# Side-chain changes in a nanobody against adenosylcobinamide kinase

The target is adenosylcobinamide kinase from Clostridia: MGKSILITGGARSGKSRLAENFMKDLSGPVLYLATAKVCDDEMRLRVEKHRQSRPACWDTIEAYRGLGKIISEKGSDYKGILLDCITIMVTNLLFDFPEMQRDEFSSESVEKAEEAIMAEVKDLIDGIASSPATVIMVTNELGSGVVPEYPIARAFRDIAGRVNQYLASQVDEVYLTVCGLPLRLK

The starting nanobody, numbered sequentially like the target: QVQLVESGGGLVQAGGSLRLSCAVSGRTLRPLAMGWFRQAPGKEREFVATIRILLNEPLYADSVKGRFTISRDTAKNMVFLQMNSLKIEDTALYYCAVVLYLISDEPPLPEDVDYWGQGTQVTVSS

This is the structural model for those sequences.
Amino acid sequence: MGKSILITGGARSGKSRLAENFMKDLSGPVLYLATAKVCDDEMRLRVEKHRQSRPACWDTIEAYRGLGKIISEKGSDYKGILLDCITIMVTNLLFDFPEMQRDEFSSESVEKAEEAIMAEVKDLIDGIASSPATVIMVTNELGSGVVPEYPIARAFRDIAGRVNQYLASQVDEVYLTVCGLPLRLK
Amino acid sequence: QVQLVESGGGLVQAGGSLRLSCAVSGRTLRPLAMGWFRQAPGKEREFVATIRILLNEPLYADSVKGRFTISRDTAKNMVFLQMNSLKIEDTALYYCAVVLYLISDEPPLPEDVDYWGQGTQVTVSS
């Protein structure tokens, strides 16, 4: 049973660097889970260009669904698995609901989307629990005092906030990065 | 189809300020980020600033952090770049950018941009 870690913080707060340092300290093979939506060769090229900033020896899988299954199946092949990131995963799952692409949507649509997203997140946790690999998940801190001005941004903030709270309750360690410095919260 | 029209460029003395505007018109999928890139003569187009729409979170290049501020007016579908304490090195053609898909938590690369504006020239003189 491997260790699970959640890293949260603002943009450019040092989350990626902390995650990379933890993975390097494992001294073994690493799998990078890119939660980008890859629907064609153009999107695959975008993900590939971003991969060039990571150690070349890390393997990459692009997926934002079925992550628990990937982790449970691949976990014995790797010392560490880096999921980058929960925010993009939630974004892609939310916009897979066509109603969320529209200017208006019902509260019932949001509830259905959240139920499906939470099911994926719970499956992710189950997969982590059944894996020997150390799993690190990167997410964004959502506690700003600015109220989102659009309904979709409010729905996203509420769903992602509940996802982050759930993940934090389930993992072994939680870090907040601020100004490039880690603060351990759990 | 989708058009991005920049304005607000011009000639300014070092230490001065400019405010760039970008109006987005036409129908598109819901953008996930909007922002600014720049290109100096003979150089590659480089990231300046974006704002991630769902998070309402700005991201800045290290070279402009603390001097530039990105903001948007969602009612008018506009994005702005307030540029203060301008340096000669800031001289470039500034492009408005719309990003439909997020790839990673890192700043977007030019290849991530789905729609570009035509560019507005900013020239900083000593």

All structures and binding effects here are computer predictions, not measurements.

## Step 1: I53L, Y101F, I103T

This combination is computed to be strongly unfavorable relative to the starting design, which remains the baseline. In CDR3, I103 lies against target R46, V47 and H50, while the smaller, polar threonine reaches only R46. F101 keeps the tyrosine's contact with target M43, and L53 in CDR2 gains packing and a backbone hydrogen bond with target Y150. Lost nonpolar contact at 103 is a plausible cause, though the changes are not tested separately.

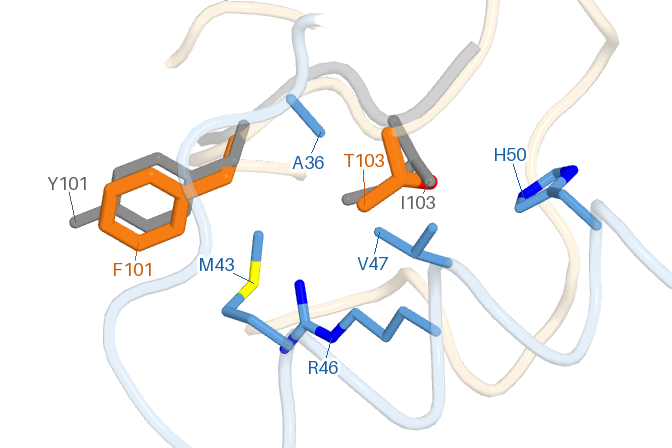
I103T and Y101F near target M43, R46, V47 and H50, with old side chains gray, new ones orange and target residues blue. Here and below, any dashes link polar atoms that lie close in one sampled model; a bond that most other predictions lack is treated as absent in the text.

## Step 2: R30I, R52L, Y101E

Together these are computed to be neutral, so the baseline stays. In CDR1, isoleucine gives up R30's contacts with target F95 and R102, keeps I152, and adds Q101, D103 and Y150. CDR2 position 52 is peripheral with either residue, and E101 in CDR3 only grazes target M43. Nanobody S104 and D112 each lose a hydrogen bond, so gains and losses may cancel.

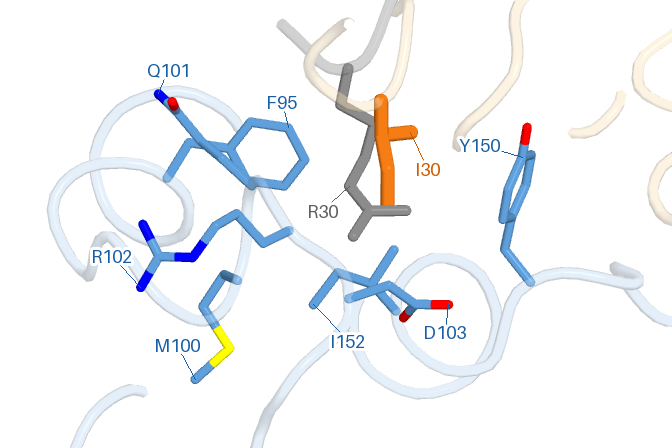
R30I among target F95, Q101, R102, D103, Y150 and I152.

## Step 3: L109I

The swap is computed to make no real difference and is not kept. Both isomers rest on target K49 and H50 from CDR3, so moving the branch point offers no new partner. Nanobody E111 loses its salt bridge to K49 without evident cost.

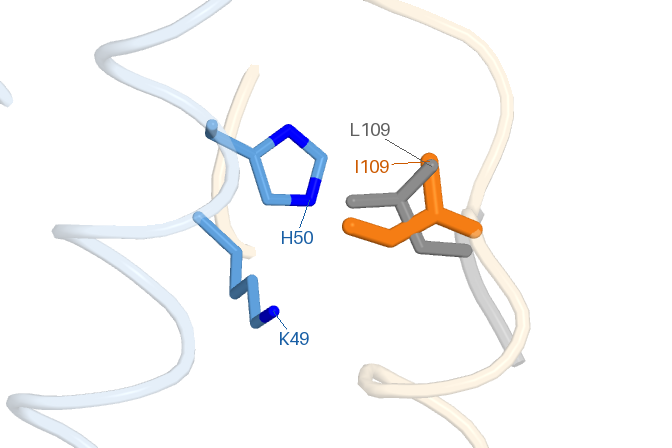
L109I beside target K49 and H50.

## Step 4: D105E

Lengthening this CDR3 acid is computed to be neutral, and aspartate stays. Both residues form a salt bridge with target K15. Glutamate adds packing on target C85, but loses the hydrogen bond to N140 and brings its charge close to the like-charged D84, apparently an even trade.

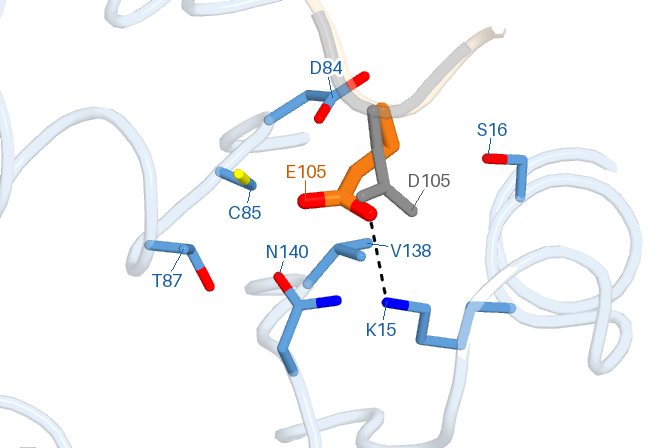
D105E with target K15, D84, C85 and N140.

## Step 5: L109W

Tryptophan here is computed to be favorable and enters the baseline. It keeps leucine's contacts with target K49 and H50 and extends to S53. The broad indole probably covers more of this helix face than leucine or isoleucine can, enough to outweigh the lost hydrogen bond between nanobody S104 and target H50.

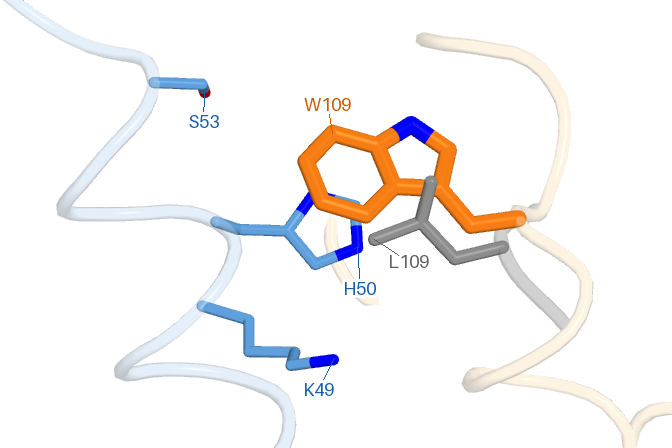
L109W against target K49, H50 and S53.

## Step 6: L59F

The computed effect is negligible, leaving the baseline as it is. This CDR2 position touches target A11 and R12 with either side chain. Unlike the ring at 109, the added bulk finds no additional partner.

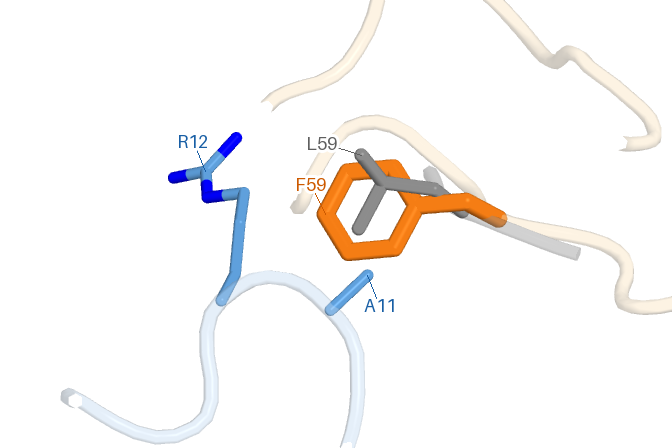
L59F next to target A11 and R12.

## Step 7: R52I, L55Q, E111Y

These three are computed to be highly unfavorable and are dropped. In the current baseline, R52 in CDR2 hydrogen-bonds to target N140, whereas isoleucine makes no lasting contact. Nearby Q55 picks up a hydrogen bond to N140 and keeps F156, trading leucine's packing on T87 and N140 for L142.

In CDR3, Y111 spreads over target R46, K49 and H50, while nanobody W109 loses K49 and D105 loses its bond to N140. Tyrosine may compete with tryptophan for the same surface, but no single change can be blamed.

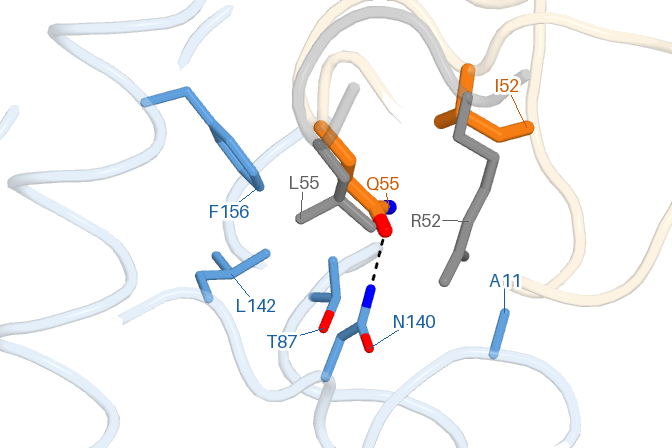
L55Q and R52I near target T87, N140, L142 and F156.

## Step 8: R27N, R30V, E57L

This set is computed to be favorable and becomes the baseline. CDR1 position 27 has no stable target contact before or after. V30 gives up arginine's salt bridge with target D103, but packs against Q101, D103, Y150 and I152 and forms a backbone-to-backbone hydrogen bond with Q101. In CDR2, L57 replaces a hydrogen bond to the backbone of target A11 with packing on that residue.

Compact nonpolar groups may suit these spots better than long charged ones. Still, the credit belongs to the set: isoleucine at 30 makes similar contacts in step 2 without a net gain.

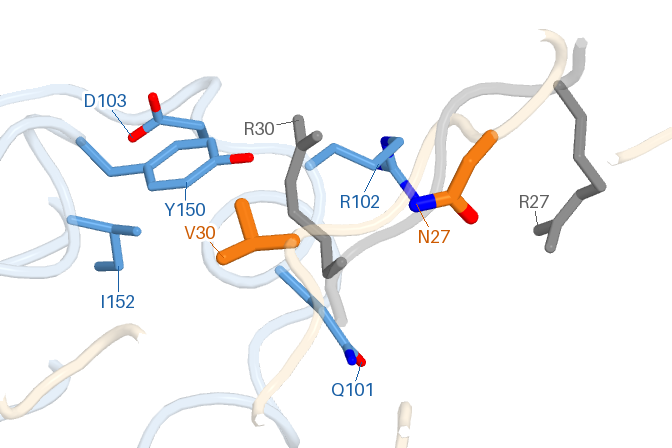
R30V and R27N, shown with target Q101, R102, D103, Y150 and I152.

## Step 9: E111Q

Removing this CDR3 charge is computed to be neutral, so glutamate remains. Both residues pack on target K49 and hydrogen-bond to R46 through their own backbone. Glutamine adds packing and another hydrogen bond with R46, to no evident benefit. The negative charge seems dispensable.

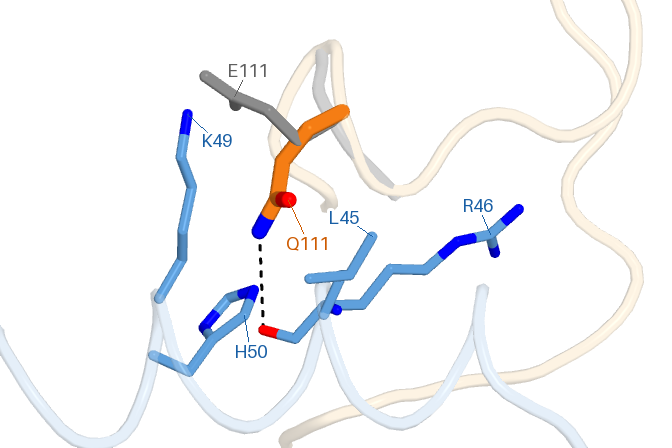
E111Q beside target R46 and K49.

## Step 10: N56Y, L102I, E106L

The trio is computed to be very unfavorable, and the baseline holds. In CDR2, Y56 settles on target V146, which asparagine only brushes. In CDR3, position 102 still meets target I88, but L106 loses glutamate's hydrogen bond to S16 and finds no substitute. Nanobody D105 also loses its packing on target C85. Disturbing this polar stretch of CDR3 may be costly, although the contacts do not fully explain so large a drop.

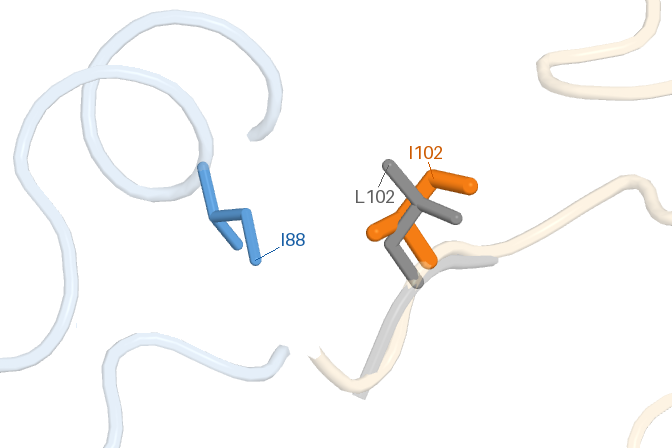
L102I against target I88.

## Step 11: L29R, L55E, L59F

As a group these are computed to be favorable, and all three carry forward. R29 in CDR1 packs on target Q101, as leucine does. In CDR2, F59 likewise retains target A11. E55 leaves T87 and N140, keeps F156, and gains L142 and a backbone-to-backbone hydrogen bond with G143.

Nanobody L57 now reaches target N140, and Y101 reaches C39. Since L59F alone is neutral in step 6, a better-seated CDR2 around position 55 is a reasonable but unproven explanation.

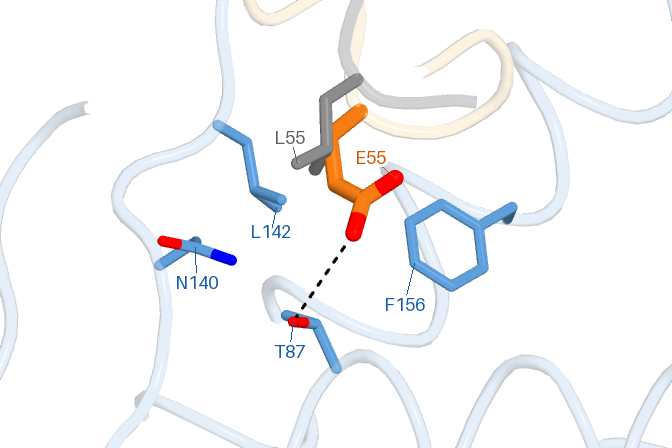
L55E among target T87, N140, L142 and F156.

## Step 12: E55S

Shortening the side chain is computed to have little effect, and E55 is retained. Serine loses the packing on target L142 and F156 but preserves the backbone bond to G143. This suggests that, in this baseline, main-chain placement at 55 matters more than charge or side-chain packing.

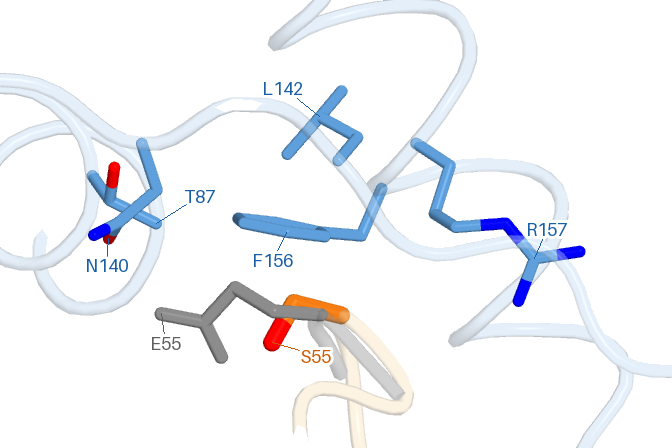
E55S near target L142 and F156.

## Step 13: V30Y, L102D, S104A

This combination is computed to be severely unfavorable and is discarded. No reliable bound arrangement emerges, so only the old contacts can guide us. V30 in CDR1 sits among target F95, D103, Y150 and I152, where tyrosine may be too bulky. In CDR3, aspartate puts a charge where L102 meets the nonpolar target I88, while S104 has only glancing contacts to lose. Either crowding or charge burial could be responsible.

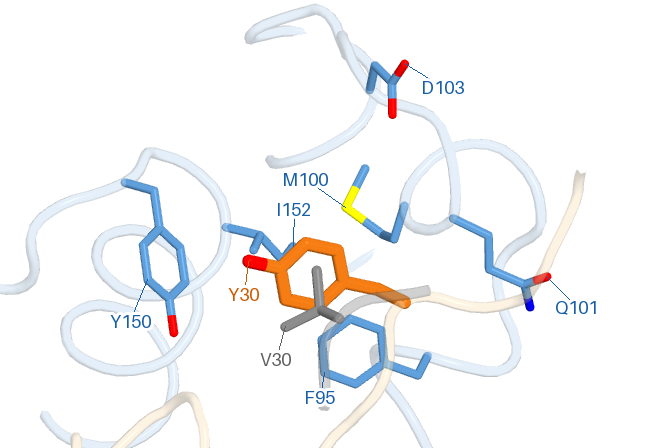
V30Y with target F95, Q101, D103, Y150 and I152.

## Step 14: T28Y, L54W, W109I

The computed result is strongly unfavorable, and none of these is kept. CDR1 position 28 goes from grazing target R102 to no consistent contact. In CDR2, W54 touches the same target T91, F95, I152, A153 and F156 as leucine, but loses the backbone hydrogen bond to R157. Nanobody V30 loses F95 and its backbone bond with target Q101, hinting that the large ring displaces CDR1. In CDR3, I109 retains only target H50, giving up the wider coverage gained in step 5.

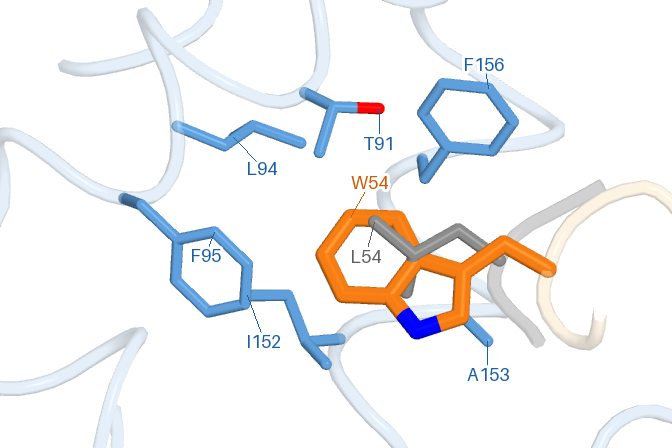
L54W among target T91, F95, I152, A153 and F156.

## Step 15: P31V, L54M, L57I

These changes are computed to be sharply unfavorable, so the baseline stands. In CDR1, P31 packs on target Y150 and valine does not; losing proline's rigidity may also loosen the loop. In CDR2, M54 loses target T91 and the backbone bond to R157, while I57 preserves the contacts with A11 and N140. Nanobody V30 again loses its backbone bond with target Q101. Both replacements of L54 thus coincide with a disturbed CDR1, though each comes with another CDR1 change.

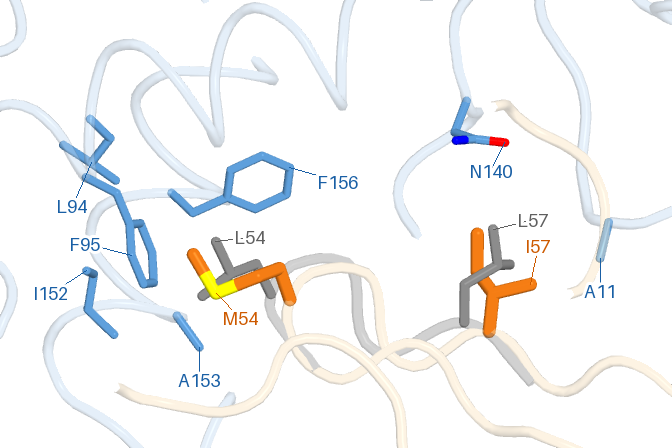
L54M and L57I with target A11, F95, N140, I152, A153 and F156.

## The resulting design

The best design overall is the baseline from step 11: QVQLVESGGGLVQAGGSLRLSCAVSGNTRVPLAMGWFRQAPGKEREFVATIRILENLPFYADSVKGRFTISRDTAKNMVFLQMNSLKIEDTALYYCAVVLYLISDEPPWPEDVDYWGQGTQVTVSS

It carries R27N, L29R, R30V, L55E, E57L, L59F and L109W. Its interface is predicted with confidence, and it is computed to be much more favorable than the start.

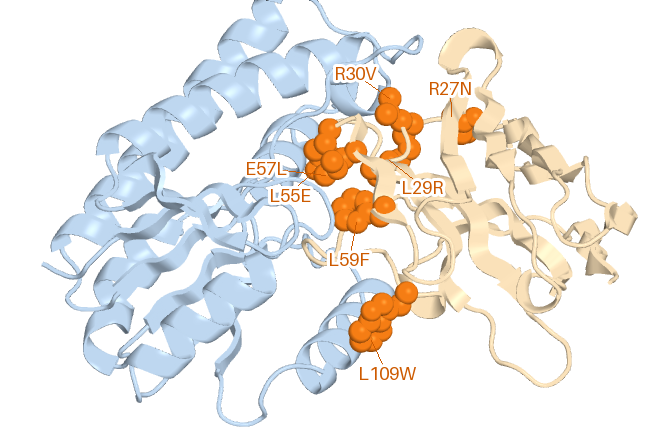
The final complex, with the target pale blue, the nanobody pale orange and side chains that differ from the start as orange spheres.

## What this target wants from a binder

The predictions favor compact nonpolar residues on the target patch formed by T91, F95, Y150, I152, A153 and F156, supplied here by nanobody V30, P31, L32 and L54. Backbone hydrogen bonds from nanobody 30 to target Q101 and from 55 to G143 flank that patch, and L57 covers target A11 and N140.

In CDR3, they favor aliphatic packing from L102 on target I88 and from I103 on R46, V47 and H50. A large aromatic at 109, spanning target K49, H50 and S53, is the only gain traced to a single change. Acidic residues provide the polar anchors: nanobody 105 with target K15, E106 with S16, D112 with H50, D114 with R46, and framework D62 with R12. Positions 55, 59 and 111 tolerate some variation.

The predictions argue against bulky rings at 30 or 54, polar residues at 102 or 103, and replacing P31 or E106. Each of those warnings rests on combined changes, so none is established for one residue alone.